# Editing a minibinder against a DUF4440 domain-containing protein

The target is a DUF4440 domain-containing protein from Alphaproteobacteria.

Target sequence: MDDDRVWSFEKSLWTGDPDHYRELVDDECLMALPQPPYVFGGAQAIEAVANTPRWSGVEFDDGRIARPQEGLIVIAYSVKASRGEETYEAHCTSTYRRLSHEEWRVVQHQQTPRILAPVVDEKR

Starting binder sequence: GISYTEVNRQWQEVYARELQKMKGEKDPLKVKKRLKKALKKFFKKQAKKAKTKKEREKLKRNKQYHEQRIKDFFGFLPYLSLKYLYKLLDSQ

Co-folded model of the target and the binder:
Amino acid sequence: MDDDRVWSFEKSLWTGDPDHYRELVDDECLMALPQPPYVFGGAQAIEAVANTPRWSGVEFDDGRIARPQEGLIVIAYSVKASRGEETYEAHCTSTYRRLSHEEWRVVQHQQTPRILAPVVDEKR
Amino acid sequence: GISYTEVNRQWQEVYARELQKMKGEKDPLKVKKRLKKALKKFFKKQAKKAKTKKEREKLKRNKQYHEQRIKDFFGFLPYLSLKYLYKLLDSQ
């Protein structure tokens, strides 16, 4: 799978509908997000996609592709996603495996948490 | 002076009440929108209590913190986050 196709598949994780997720998401896929429920599998991701509008604007920056062995692709990137007035930013990884000659599936996706500091009372 | 610990506690109460009112809503973006609207109303009331520029600035930062937490909570796959919130409400 060439680099342009890898990035197109990754964008489809943000923009794709439930039928697309069923075709792209591996049966053994695991995901970890910085929001609850934090860790889940592909079936939960497919259910989630079916119940919300998808992201319509997706821009990747600082993208990296590694091919550590035949049939395995690892990517890392920064993303800016939008949906109407809503925006979301993250740093992400994904892993793809080959099932057959031209069939690839995502087996892993992870996003880093945003670090936020609460406003606290001052000490005397 | 303003206790930001108490402001944060009061916001958590408002958040929980708004979520309870919307229990059963399947569209997480509608829930997110309602929570953001409630946040604006809540901090508008808190701003009336500020007596100094420093207090107004800290309340603005506090609002921004809570607004970003809502945005991040309803992030990549917001339906999963909504289901989690409803389970928390049912476990009380």
């Amino acid at each position: 799978m060439d680099d342009d196709r890898v990035w197109s598949f990754e964008k489809s994780l943000w923009t794709g509908d439930p039928d697309h997720y069923r075709e792209l998401v591996d049966d053994e896929c695991l995901m970890a997000l910085p929001q609850p429920p934090y860790v889940f599998g592909g079936a939960q991701a497919i259910e989630a996609v079916a119940n919300t509008p998808r992201w319509s604007g997706v821009e990747f920056d600082d993208g990296r592709i590694a091919r550590p062995q035949e049939g395995l692709i690892v990517i890392a990137y920064s993303v800016k996603a939008s949906r109407g007035e809503e925006t979301y930013e993250a740093h992400c990884t994904s892993t793809y495996r080959r099932l057959s000659h031209e069939e690839w599936r995502v087996v892993q996706h992870q996003q880093t948490p945003r670090i936020l500091a609460p406003v606290v009372d001052e000490k005397r | 002076g303003i206790s930001y610990t108490e402001v944060n506690r009061q916001w958590q109460e408002v958040y929980a009440r708004e979520l309870q009112k919307m229990k059963g809503e399947k569209d997480p973006l509608k829930v997110k929108k309602r929570l953001k609207k409630a946040l604006k109303k809540f901090f508008k009331k808190q701003a009336k209590k500020a007596k100094t520029k420093k207090e107004r600035e800290k309340l603005k930062r506090n609002k921004q913190y809570h607004e970003q937490r809502i945005k991040d909570f309803f992030g990549f796959l917001p339906y999963l986050s909504l289901k989690y919130l409803y389970k928390l409400l049912d476990s009380q």

Every structure and binding outcome here is a computed prediction, and none has been measured.

## Trial 1: Leu29Phe

Is Leu29Phe expected to increase the binder's affinity for the target?

No, a decrease is expected, and the starting design remains the current lead. In the binder's second helix, Leu29 rests against target Pro53 and Arg83, and phenylalanine finds no additional partner. Elsewhere, binder Asp72 and Tyr79 lose their packing against target Arg114 and Glu47, respectively, so the bulkier ring may shift how the binder sits.

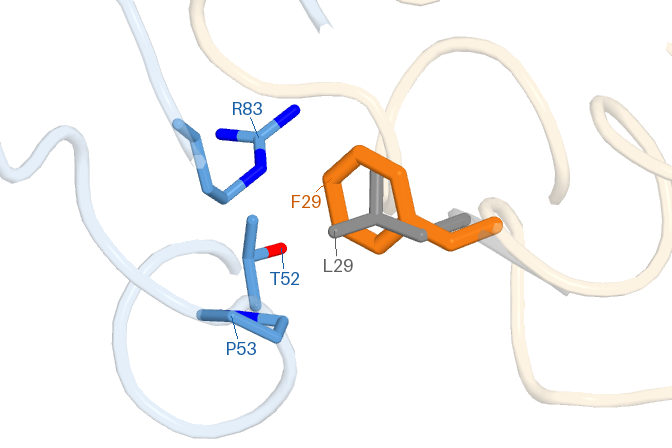
Leu29Phe beside target Thr52, Pro53 and Arg83, with the old side chain gray, the new one orange and the target's residues blue. Dashes in these pictures mark polar contacts in a single prediction; the text goes by what most predictions agree on, which may be fewer bonds.

## Trial 2: Ser81Tyr

Does Ser81Tyr give better predicted affinity than the current lead has?

Yes, predicted affinity improves, and the edit is carried forward. Ser81, in the binder's fourth helix, hydrogen-bonds to the backbone of target Pro36, whereas tyrosine lies against that proline. Aromatic rings pair well with proline rings, and here that contact seems to be worth more than the hydrogen bond.

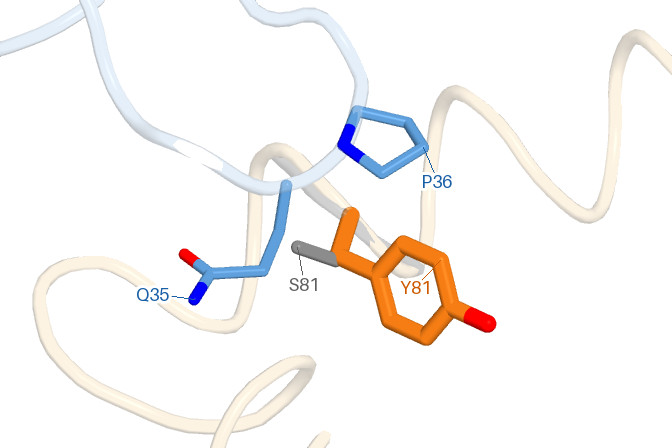
Ser81Tyr beside target Gln35 and Pro36.

## Trial 3: Ile2Lys/Asn8Asp/Lys58Asp

Is Ile2Lys/Asn8Asp/Lys58Asp predicted to make binding less effective?

Yes, less effective binding is predicted, so the edits are dropped. Binder position 2 loses a glancing contact with target Asp121, and position 8 loses its hydrogen bond to the backbone of target Val119. In the binder's third helix, Lys58 forms a salt bridge with target Glu122, while Asp58 touches target Val119 and brings a negative charge near Asp121. Binder Ser3, Tyr4 and Thr5 also lose their hydrogen bonds to that aspartate. Repulsion from this acidic loop is plausible, though no edit is tested alone.

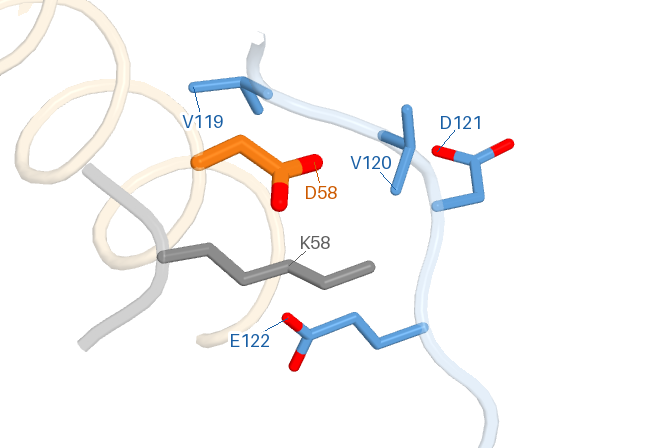
Lys58Asp beside target Val119, Val120, Asp121 and Glu122.

## Trial 4: Lys26Arg/Leu77Gln/Leu80Glu

Where does Lys26Arg/Leu77Gln/Leu80Glu stand relative to the current lead in predicted binding?

It falls far behind and is discarded. In the current lead, binder Lys26 only grazes target Asn51, but binder Leu77 and Leu80 together cover target Pro37, Phe40, Gln44, Ala45 and Ala48. The variant cannot be placed reliably on the target, so its contacts are unknown. Putting polar side chains on this largely nonpolar patch is the likeliest cause, although the three effects cannot be separated.

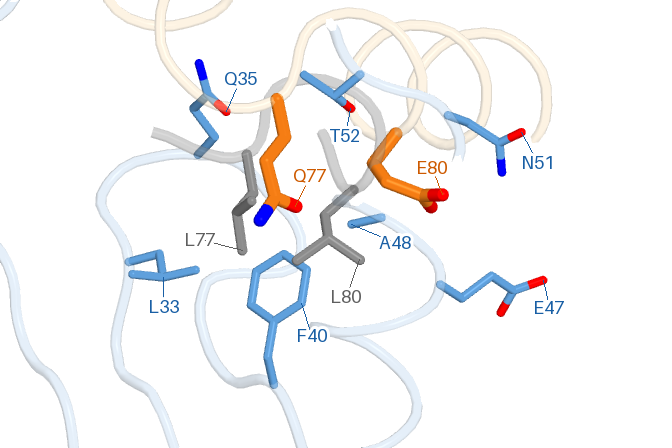
Leu77Gln/Leu80Glu with target residues including Leu33, Phe40, Glu47 and Ala48.

## Trial 5: Phe76Pro

Does Phe76Pro weaken or strengthen the binder's modelled grip?

It weakens the modelled grip and is not kept. From the loop between the binder's third and fourth helices, Phe76 reaches a pocket of target Leu13, Trp14, Leu33, Tyr88, His109 and Gln111, and its backbone hydrogen-bonds to target Trp55. Proline keeps only target Leu33 and Tyr88 from that set, adding Pro34 and Gln35. It is probably too short to fill the pocket, and new contacts by nearby binder residues do not make up the difference.

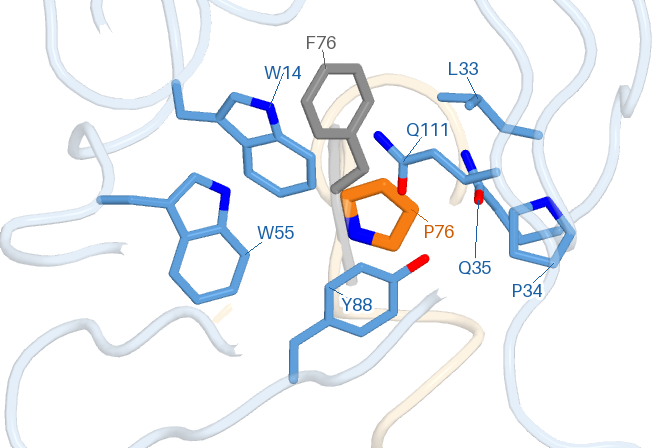
Phe76Pro with target residues including Trp14, Leu33, Trp55 and Tyr88.

## Trial 6: Leu80Trp

Is Leu80Trp expected to raise affinity for the target?

No, a large decrease is expected, and leucine stays. Leu80, in the binder's fourth helix, fits among target Pro37, Phe40, Gln44 and Ala48. With tryptophan, no dependable bound arrangement emerges. Both side chains are hydrophobic, which suggests that the site lacks room for the large indole ring.

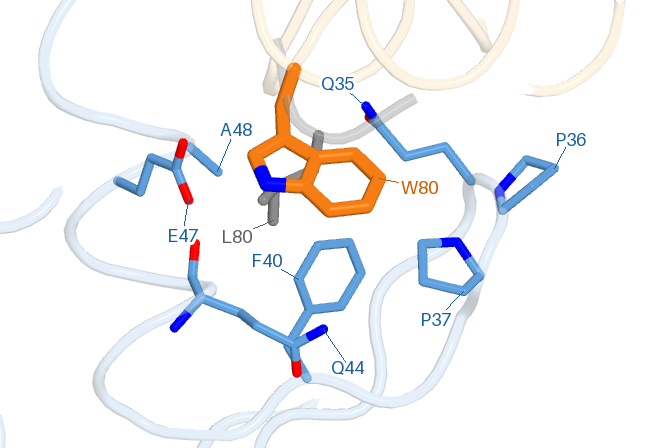
Leu80Trp with target residues including Pro37, Phe40, Gln44 and Ala48.

## Trial 7: Phe76Asn

Does Phe76Asn give better computed affinity than the current lead has?

No, computed affinity is much poorer, and the edit is dropped. Asparagine still touches target Trp14 and Tyr88 and hydrogen-bonds to Trp55, but gives up target Leu13, Leu33, His109 and Gln111. Binder Asp72 also loses its salt bridge to target Arg114. A small amide is costly to remove from water and probably a poor match for this largely hydrophobic pocket.

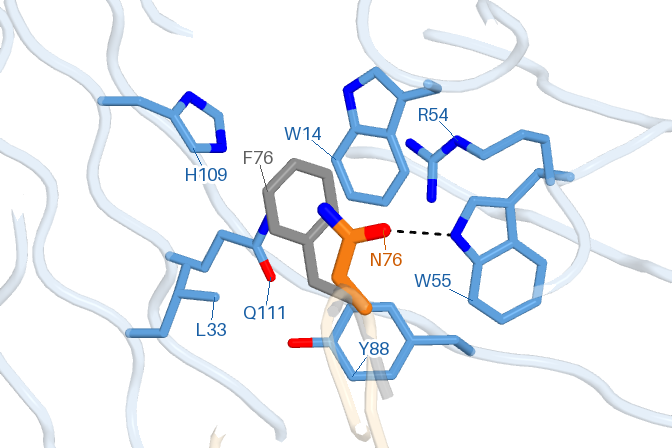
Phe76Asn with target residues including Trp14, Leu33, Trp55 and Tyr88.

## Trial 8: Leu77Tyr

Is Leu77Tyr predicted to make binding less effective?

No, more effective binding is predicted, and Tyr77 joins Tyr81 in the current lead. At this binder loop position, leucine contacts target Phe40, Ala45 and Ala48. Tyrosine keeps those, extends to target Tyr21, Met31, Leu33 and Val49, and hydrogen-bonds to Tyr21. The ring apparently fills space that leucine leaves empty, while the polar partner suits its hydroxyl group.

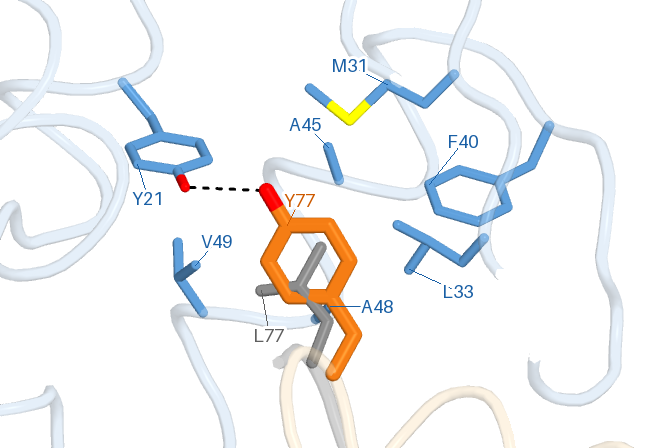
Leu77Tyr among target Tyr21, Met31, Leu33, Phe40, Ala45, Ala48 and Val49.

## Trial 9: Gln64Ala

Where does Gln64Ala stand against the current lead in modelled binding?

It is about level, and the current lead is unchanged. Neither glutamine nor alanine makes a lasting target contact from this spot in the binder's third helix, so there is presumably little to gain or lose.

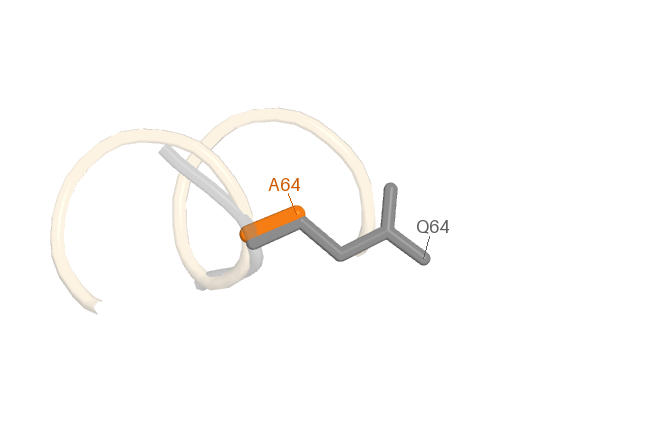
Gln64Ala, with no target residue near enough to be drawn.

## Trial 10: Thr5Asn/Asp72Asn/Phe76Pro

Does Thr5Asn/Asp72Asn/Phe76Pro loosen or tighten the predicted grip?

The predicted grip loosens, and the set is rejected. Binder Asn5 hydrogen-bonds to target Asp121, as threonine does. Binder Asn72 exchanges the salt bridge with target Arg114 for a hydrogen bond to its backbone and contact with target Pro113. Binder Pro76 loses target Trp14 and His109. Since Phe76Pro is unfavorable alone, an underfilled pocket is a reasonable suspect.

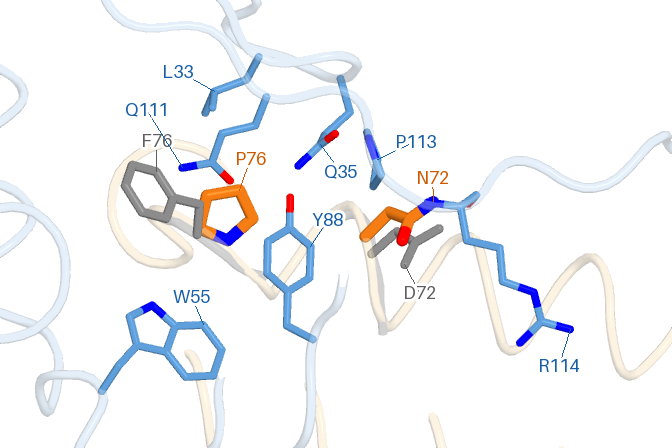
Asp72Asn/Phe76Pro with target residues including Leu33, Tyr88, Pro113 and Arg114.

## Trial 11: Thr5Asn

Is Thr5Asn alone expected to increase affinity?

No, essentially no change is expected, so threonine stays. In the binder's first helix, asparagine preserves the hydrogen bond to target Asp121, adds one to its backbone and nestles against it. Such bonds may do little more than replace bonds to water. The result suggests that the previous trial's loss comes from its other edits.

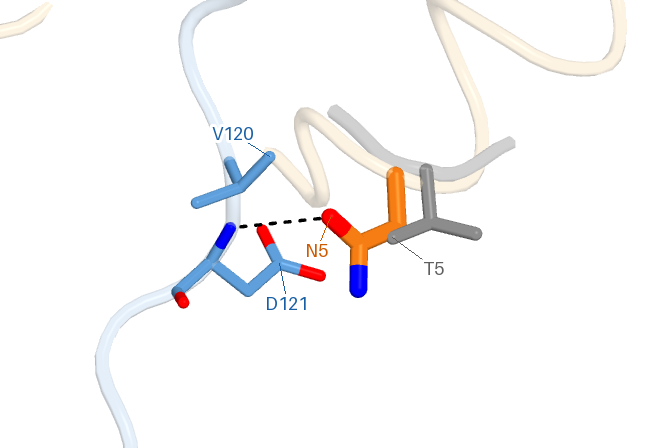
Thr5Asn beside target Val120 and Asp121.

## Trial 12: Arg69Gln/Asp72Asn/Phe76Met

Does Arg69Gln/Asp72Asn/Phe76Met give better predicted affinity than the current lead has?

Yes, predicted affinity is better, and all three edits are carried forward. In the binder's third helix, position 69 gives up a marginal contact with target Leu116, and Asn72 again trades the salt bridge for target Pro113 and the backbone of Arg114. Binder Met76 keeps target Trp14, Leu33 and Gln111, releases Tyr88 and His109, and reaches Leu13. Its backbone hydrogen-bonds to target Gln35 and Trp55, and the backbone of binder Tyr77 also bonds to that glutamine.

Flexible, nonpolar methionine may fill the pocket while letting the loop settle into these bonds, but the gain can be credited only to the set.

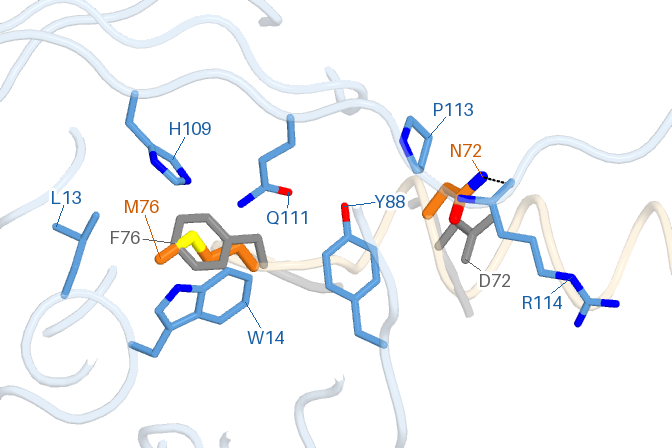
Asp72Asn/Phe76Met with target residues including Leu13, Trp14, Gln111, Pro113 and Arg114.

## Trial 13: Leu29Phe

Is Leu29Phe, applied to the current lead, predicted to make binding less effective?

Yes, far less effective binding is predicted, and leucine stays. Phenylalanine retains target Pro53 and Arg83 and adds Glu86. However, binder Lys54 loses its salt bridge to target Glu122, and binder Tyr79 and Leu80 part from target Ala48 and Gln44, respectively. As in the first trial, extra bulk here seems to disturb other parts of the interface.

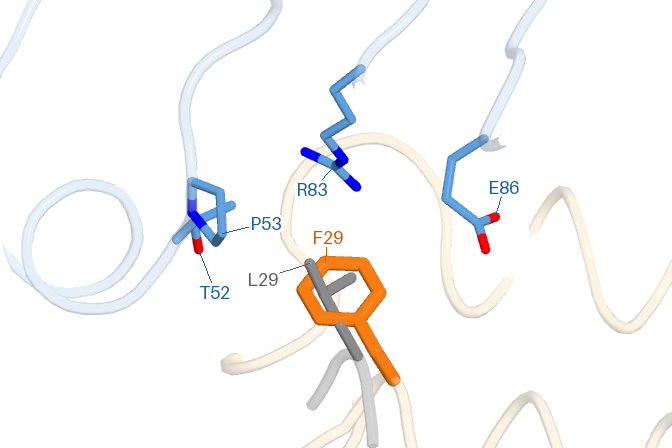
Leu29Phe beside target Thr52, Pro53, Arg83 and Glu86.

## Trial 14: Tyr4Asp/Phe74Leu/Tyr79Thr

Where does Tyr4Asp/Phe74Leu/Tyr79Thr stand relative to the current lead in computed binding?

It lands far behind and is discarded. Before the edits, binder Tyr4 lies against target Val119 and Val120, binder Phe74 brushes target Gln35, and binder Tyr79 covers target Glu47, Ala48 and Asn51. The variant yields no trustworthy complex, so new contacts cannot explain the result. Lost aromatic surface and a negative charge near target Asp121 could both contribute.

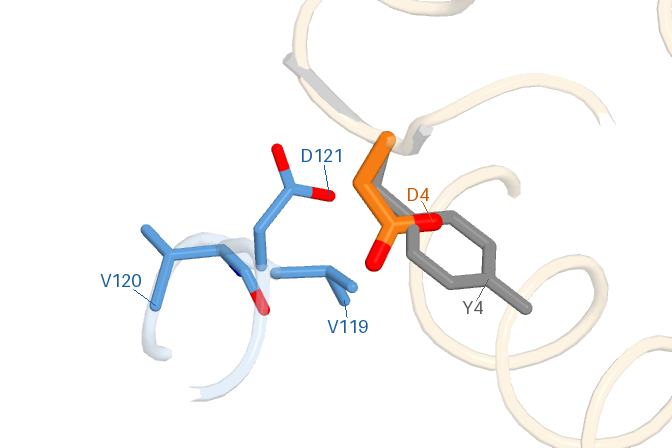
Tyr4Asp beside target Val119, Val120 and Asp121.

## Trial 15: Arg61Gln/Phe73Ser/Tyr77His

Does Arg61Gln/Phe73Ser/Tyr77His weaken or strengthen the modelled grip?

It weakens the modelled grip, and the current lead stands. Binder position 61 only skims target Val119 either way. Binder Phe73 leans on target Pro36, whereas serine hydrogen-bonds to target Gln35. Binder His77 loses target Met31, Ala45 and Val49, along with the hydrogen bonds to target Tyr21 and Gln35. Reduced packing at binder positions 73 and 77 probably matters, though their shares are unknown.

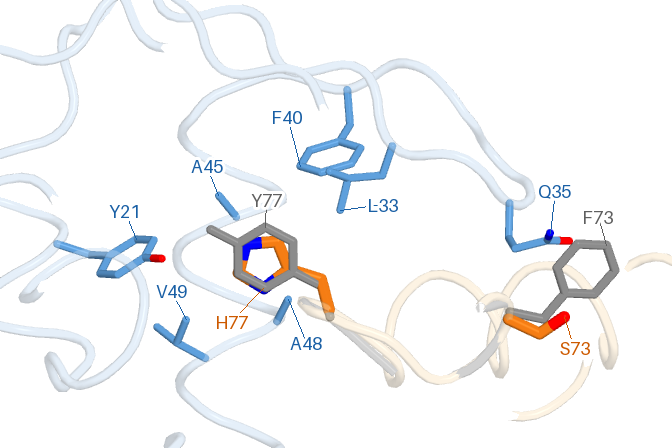
Phe73Ser/Tyr77His with target residues including Tyr21, Gln35, Phe40 and Val49.

## Trial 16: Lys36Arg

Is Lys36Arg expected to increase the binder's affinity?

No, about the same affinity is expected, and lysine is retained. From the binder's second helix, either side chain forms a salt bridge with target Glu86, so the two positive groups appear interchangeable here.

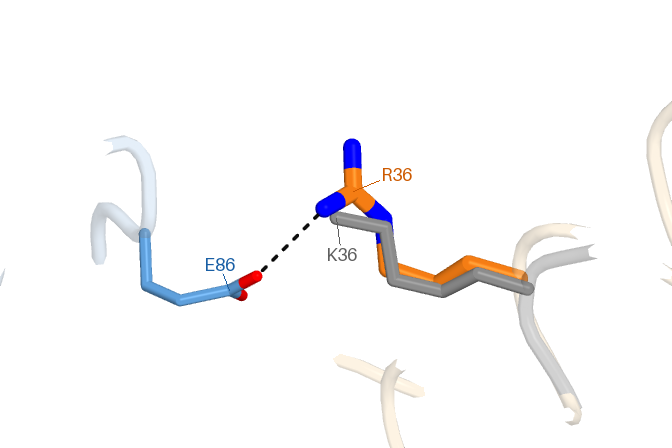
Lys36Arg beside target Glu86.

## Trial 17: Leu29Arg

Does Leu29Arg give better modelled affinity than the current lead has?

No, modelled affinity is poorer, and the edit is dropped. Arginine keeps target Pro53 but loses Arg83. Binder Lys36 also loses its salt bridge to target Glu86, and binder Met76 its backbone bond to target Trp55. Like phenylalanine, arginine may be too large for this spot, and repulsion from target Arg83 could add to the cost.

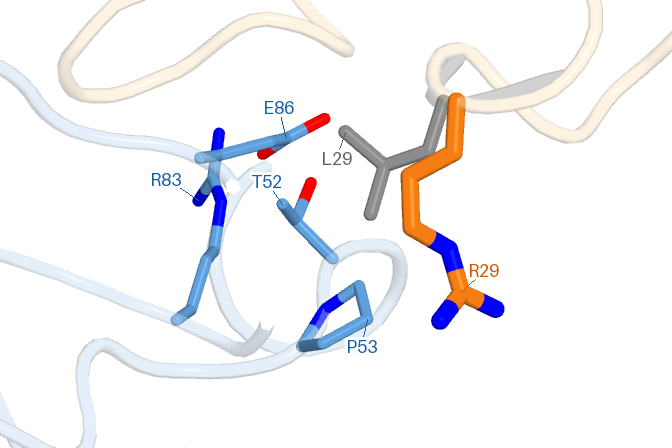
Leu29Arg beside target Thr52, Pro53, Arg83 and Glu86.

## The final design

The best design comes from trial 12 and carries Arg69Gln/Asp72Asn/Phe76Met/Leu77Tyr/Ser81Tyr. It is predicted to bind far better than the starting design, and its interface is modelled with confidence.

Final binder sequence: GISYTEVNRQWQEVYARELQKMKGEKDPLKVKKRLKKALKKFFKKQAKKAKTKKEREKLKRNKQYHEQQIKNFFGMYPYLYLKYLYKLLDSQ

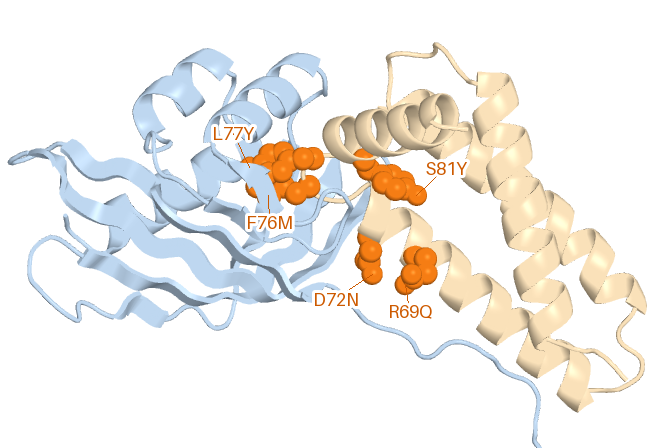
The whole final complex, with the target pale blue, the binder pale orange and the side chains that differ from the start as orange spheres.

## What this target wants from a binder

The predictions favor a hydrophobic center at binder positions 76, 77 and 80, each sized to its site. Position 76 needs a sizeable nonpolar side chain reaching target Trp14 and Leu33: phenylalanine serves, and methionine together with binder Gln69 and Asn72 does better. Position 77 favors tyrosine, which fills the space by target Phe40 and bonds to Tyr21, while position 80 favors leucine.

Around that center, the predictions favor binder Tyr81 against target Pro36 and a compact leucine at binder position 29. The best design also keeps binder Tyr4, Phe73 and Tyr79, hydrogen bonds from its N-terminus to target Asp121, and positive side chains facing target Glu86 and Glu122, although the contribution of each is not isolated.

The predictions disfavor proline or asparagine at binder position 76, tryptophan at 80, and phenylalanine or arginine at 29. Combined edits also caution against glutamine or histidine at 77, glutamate at 80, and acidic residues near target Asp121. The conservative edits at binder positions 5 and 36, and trimming the side chain at 64, leave predicted binding about where it is.